The target was a UspA domain protein from Halobacteria.

Target sequence: MVVVAAVDRSDHAKQVVKQGETLAKQFDDELHILHIISRSEFRNLQRENIDRNDEAIDMESIREFAAKQAEKAAEDIEGPYETVGRVGDASSDVVSYAKKHAARYIVIGGRKRSPAGKAVFGSTAQSILLNSESPVISIIKDES

Starting nanobody, numbered sequentially rather than by an antibody scheme: EVQLVESGGGLVQAGGSLRLSCVASGINIEDTSMAWYRQPPGNERDWVATIGLDKAKYADSVKGRFTVSRDNAKNTLYLQMNSLEPEDTATYYCWDRFKKIWGQGTLVTVSS

Predicted complex (target, then binder):
Amino acid sequence: MVVVAAVDRSDHAKQVVKQGETLAKQFDDELHILHIISRSEFRNLQRENIDRNDEAIDMESIREFAAKQAEKAAEDIEGPYETVGRVGDASSDVVSYAKKHAARYIVIGGRKRSPAGKAVFGSTAQSILLNSESPVISIIKDES
Amino acid sequence: EVQLVESGGGLVQAGGSLRLSCVASGINIEDTSMAWYRQPPGNERDWVATIGLDKAKYADSVKGRFTVSRDNAKNTLYLQMNSLEPEDTATYYCWDRFKKIWGQGTLVTVSS
């Protein structure tokens, strides 16, 4: 089966991937590491590239850039693993990918809100939790 | 068009050494992550080694015996295999991890 680790570009992504690797090894599963570039982020990258180079970035180049971000999150793990880059809606694309591959687990990040002392999930994480058919594991980063 | 062509396979005695090559065209090998896989006869493909942008990573079964490397000037990925054992017998494939492209494979046979 597959364990899906959905990562952003933060340093916390490495902890998400490390936990994903641990689960995948224990179950003899494949580890797939996903990074989804949002449509708004894609528009910003396009705008910057047109301003600098007077060229639009093609979609395959953006998917490869996204896959490279997932690869950076895997820096501290041994392997094997697959990296997947997409442009779209992070929550629906993660849920769809996990369903297509019959994922055993989806592993995501989260953080505590310091003053309230309670874990808060962003809209992407909340949507994954509510819409996933696979069990979801959230790796909570302590605030600093 | 991206193509990966493996070579250097053959028959070797246990304890021997062999170097596999994977020549790439249509990509710059320094800009991607490459891997070696092997498929023993009648079995599934197993991961052997990965060379990323900065680091090489190895399966436990080959650590200390196998070394992955690349020559950017020749656009070629290598797998140096030392202290070969009969269980290393397999067809060896190179893999472009970002483009998701396999090579055709090269057969390595290790005899007792």

All structures and outcomes here were computed predictions, with no experimental check.

The first candidate combined D31E in CDR1 with D54V in CDR2, and predicted binding was enhanced. The binder's D31 had only grazed target K68, whereas E31 made a backbone hydrogen bond to it. D54 had no consistent partner, but V54 rested against target E75. The binder's K57 also gained a hydrogen bond to the backbone of E75 and traded its hydrogen bond to target Y81 for packing. Removing a negative charge beside an acidic loop plausibly helped, though neither mutation was tested alone. Both were carried forward as the working design.

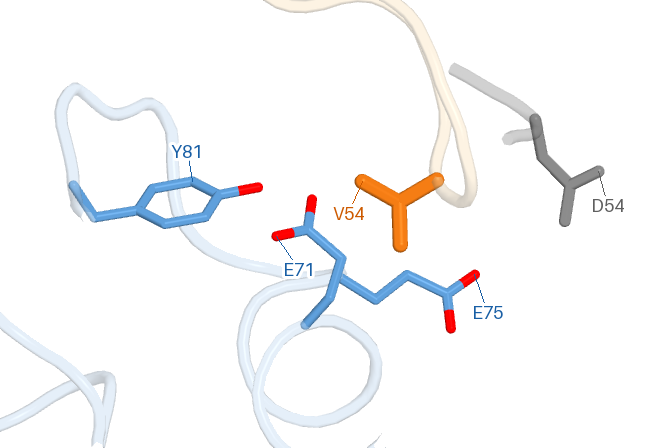
D54V beside target E71, E75 and Y81, with the old side chain in gray, the new one in orange and target residues in blue. In every panel, a dashed line is a polar contact in that particular model; a bond that most other predictions lack is treated as absent in the text.

With L53R and K100S, modelled binding deteriorated sharply versus the working design. L53 in CDR2 had lain against target K68 and E71, and K100 in CDR3 had formed a salt bridge with target E82. The candidate could not be placed reliably on the target, so there were no new contacts to inspect. Arginine may have been repelled by K68, and serine cannot form a salt bridge, so either mutation or both could have been responsible.

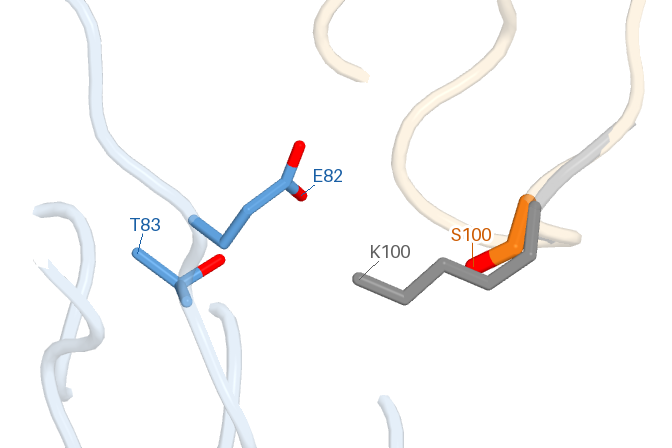
K100S near target E82 and T83, with the candidate laid onto the earlier design's pose.

Put simply, E31Q was predicted to make the binder stick far less tightly. The CDR1 glutamate had made a backbone hydrogen bond to target K68, and with glutamine no convincing binding mode emerged. The negative charge may have provided some attraction to that lysine, but a backbone contact does not explain so large a loss from so similar a side chain.

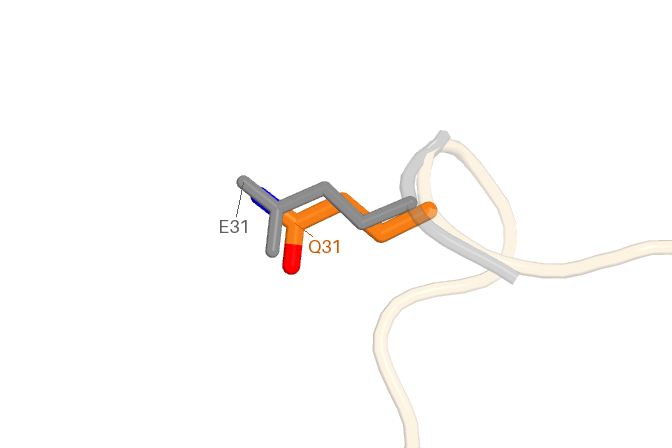
E31Q, with no target residue close enough to be drawn.

The A56I change in CDR2 hurt computed binding. Neither alanine nor isoleucine held a lasting contact with the target. Next door, the binder's K55 gained a salt bridge with target D76 and a hydrogen bond to the backbone of target E75, while K57 lost its own bond to that backbone. The bulkier, branched side chain may have shifted CDR2, and the new contacts did not add up to a better interface.

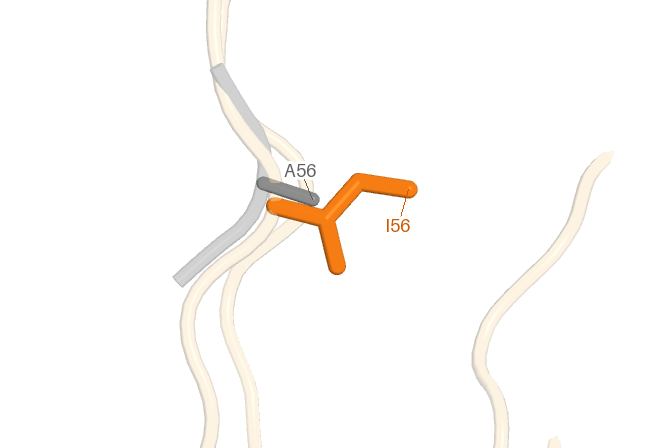
A56I, with no target residue near enough to show.

Next to the working design, the F98M candidate was expected to bind worse. F98 in CDR3 had spread across E64, A67, K68 and E71 on the target helix, and methionine kept all of these but E64. A broad, rigid ring probably covered this surface better than a flexible chain could.

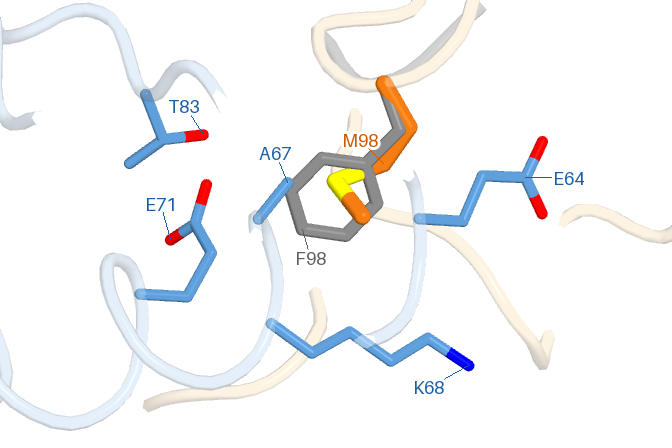
F98M with target E64, A67, K68, E71 and T83.

K57M and K99R were examined together, and predicted binding was greatly diminished. K57 in CDR2 had hydrogen bonded to the target backbone at A74, E75 and I77, while K99 in CDR3 had paired with target E64. No dependable complex was obtained afterward. Methionine cannot donate hydrogen bonds to backbone carbonyls as lysine does, whereas arginine at least keeps the charge. That made K57M the likelier culprit, although no candidate isolated it.

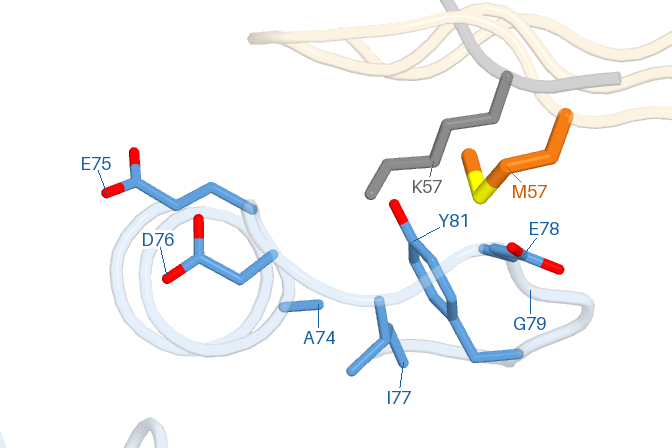
K57M alongside target A74 through G79 and Y81.

L53A made the binder hold the target less tightly in the model. Leucine had leaned on target K68 and E71, but alanine made no stable contact. The hydrogen bonds from binder E31 to target K68 and from binder K57 to target E75 also disappeared, as did the contact between binder F98 and target E64. Lysine and glutamate have hydrocarbon stems that offer a packing surface, and alanine was probably too short to use it.

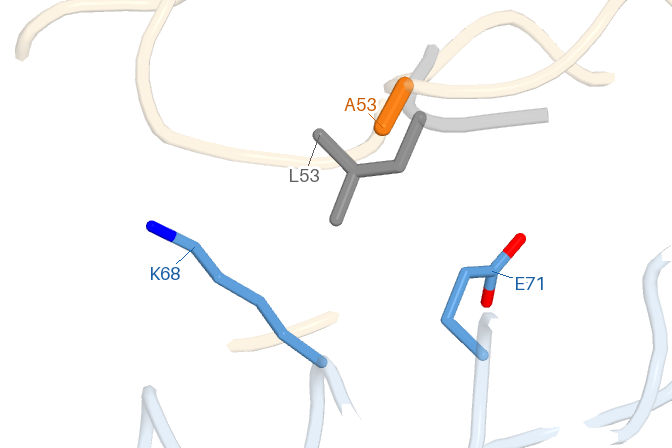
L53A facing target K68 and E71.

Combining T32Y with A56I hurt predicted binding badly. Neither T32 in CDR1 nor A56 in CDR2 had consistently touched the target, and the candidate had no trustworthy bound arrangement, so contacts offered no explanation. A56I alone had done less damage, suggesting that the large tyrosine added a problem, either by itself or together with the isoleucine.

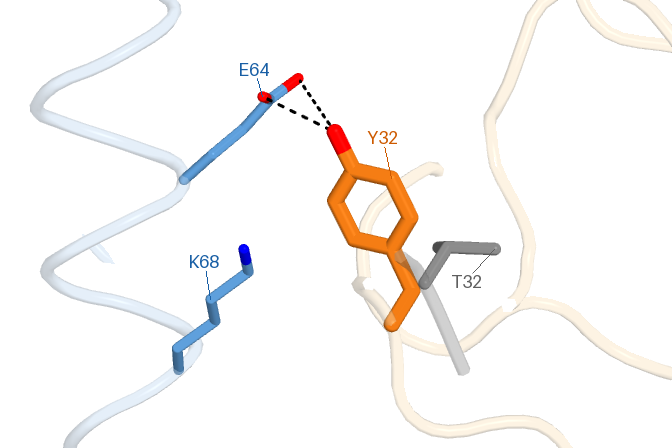
T32Y with target E64 and K68.

Compared with the working design, the K100E candidate was computed to bind far worse. The CDR3 lysine had formed a salt bridge with target E82, and after the charge reversal the binder could not be positioned with any certainty. Turning attraction into repulsion was the natural explanation, and it fit the earlier loss in the candidate containing K100S.

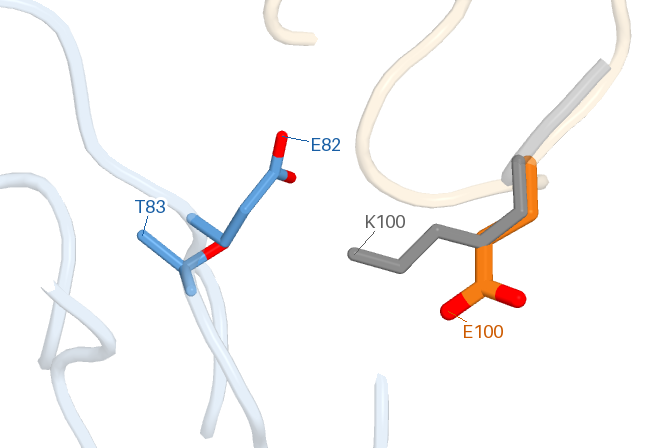
K100E opposite target E82 and T83.

R97Q in CDR3 came next, and modelled binding improved. Arginine had formed a salt bridge with target E71 and lain against target Y81. Glutamine gave up the salt bridge and settled against target E82. Meanwhile, the binder's S33 picked up a hydrogen bond to E71, and its K100 gained packing on E82 and a hydrogen bond to the backbone of target T83. The smaller side chain may have let CDR3 fit the target strand more closely, outweighing the lost charge pair. R97Q joined the working design.

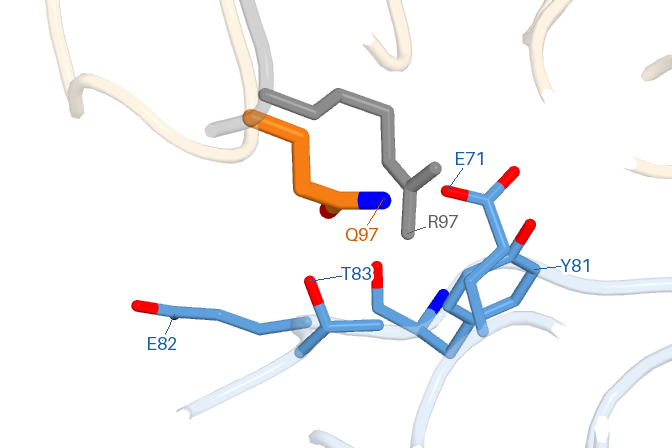
R97Q among target E71, Y81, E82 and T83.

With F98L, predicted binding fell below that of the updated working design. Leucine kept the ring's contacts with target A67 and K68 but no longer reached E71, although the binder's S33 gained packing there. As with methionine, being hydrophobic was apparently not enough, which pointed to the size or flat shape of phenylalanine.

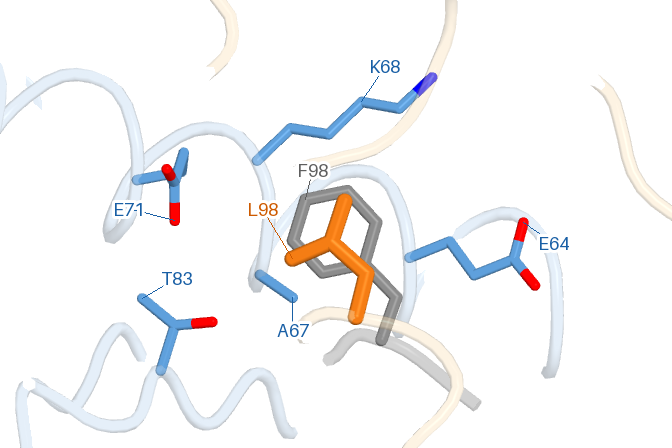
F98L with target E64, A67, K68, E71 and T83.

Together, L53R and F98E were expected to loosen the binder's grip a great deal. Both original side chains had rested on the target helix around K68 and E71, and the candidate yielded no credible complex. Putting charges at both packing positions probably made them costly to bury. L53R had only been tried alongside another mutation, however, so its own share was unknown.

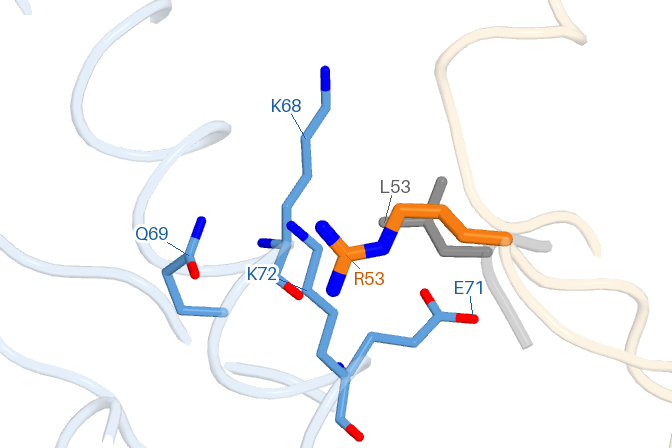
L53R near target K68, Q69, E71 and K72, with the candidate overlaid on the earlier design's pose.

The M34L change in CDR1 helped predicted binding. Neither residue engaged the target directly, but the binder's V54 gained contact with target K72, and its E31 recovered the backbone hydrogen bond to target K68 that had lapsed with R97Q. Binder K100 lost its packing on target E82. This position usually points into a nanobody's core, so leucine may have acted indirectly by adjusting how the loops sat. The mutation was kept.

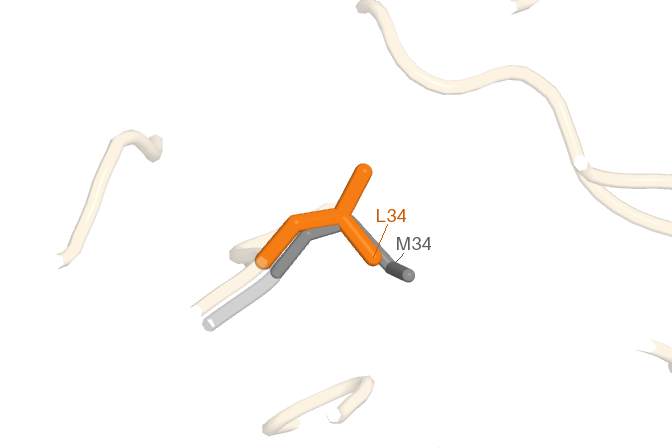
M34L, with no target residue within drawing range.

Next to that working design, the L53H candidate was modelled to bind better. Histidine preserved leucine's packing on target K68 and E71 and its backbone hydrogen bond to E71. Elsewhere, binder V54 reached target A74, and binder Q97 gained packing on target Y81 while exchanging a hydrogen bond to that residue's backbone for one to target T83. Binder E31 lost its bond to K68, and F98 its contact with E71. A polar ring may have suited these charged surroundings while still filling the space, though the contacts did not settle the reason. L53H was carried forward.

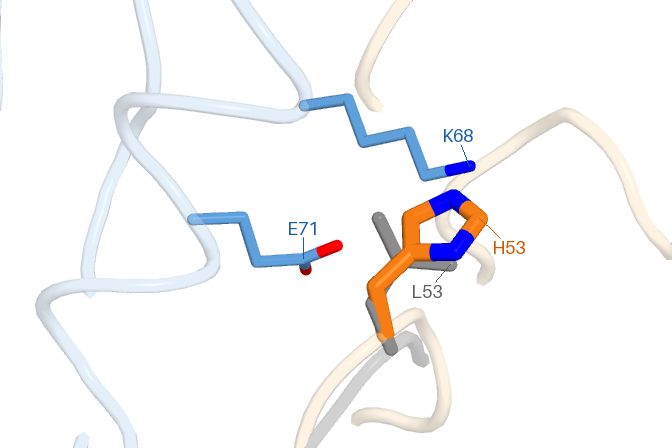
L53H facing target K68 and E71.

When G52N in CDR2 was examined, predicted binding was diminished. Glycine had only brushed target E71, while asparagine hydrogen bonded to it. However, the neighbouring H53 lost its packing on target K68 and its backbone hydrogen bond to E71, and binder V54 also came off E71. Adding a side chain probably pushed this part of the loop away from the helix, costing more than the new bond supplied.

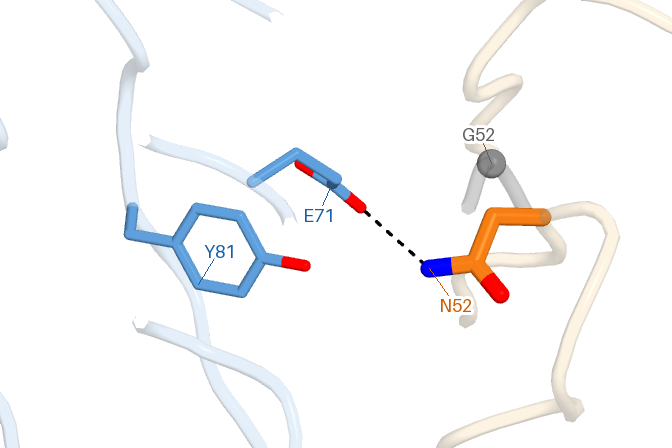
G52N near target E71 and Y81.

The best design overall carried D31E, M34L, L53H, D54V and R97Q. It was predicted to bind far better than the starting nanobody, with a confidently modelled interface.

Final sequence: EVQLVESGGGLVQAGGSLRLSCVASGINIEETSLAWYRQPPGNERDWVATIGHVKAKYADSVKGRFTVSRDNAKNTLYLQMNSLEPEDTATYYCWDQFKKIWGQGTLVTVSS

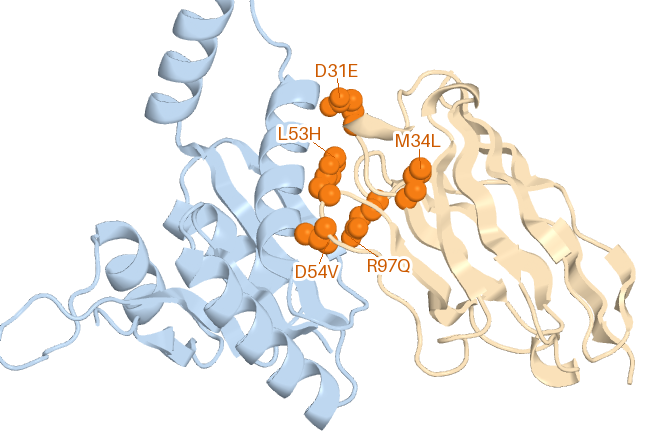
The whole final complex, with the target in pale blue, the binder in pale orange and the side chains that differ from the start as orange spheres.

The predictions favored a binder that met this largely acidic site with uncharged packing residues and well-placed lysines. Along the target helix and the start of the following loop, that meant an aromatic F98, histidine ahead of leucine at binder position 53, and V54, which was only tested together with D31E. Binder S33 hydrogen bonded to target E71, and framework W47 covered target G79 and P80. Against the target strand, neutral Q97 did better than arginine. Among the binder's lysines, K57 held the target backbone at A74, E75 and I77, K99 paired with target E60 and E64, and K100 paired with target E82. Only K100 had its importance tested by a single mutation.

Around those contacts, the predictions favored glutamate over glutamine at binder position 31, leucine at 34, and small residues at 52 and 56. They went against reversing the charge at 100, trimming 53 to alanine, replacing the ring at 98, and the paired mutations that removed K57, enlarged T32 or put charges at positions 53 and 98. An extra hydrogen bond or salt bridge was no guarantee of better predicted binding when the neighbouring residues lost their hold.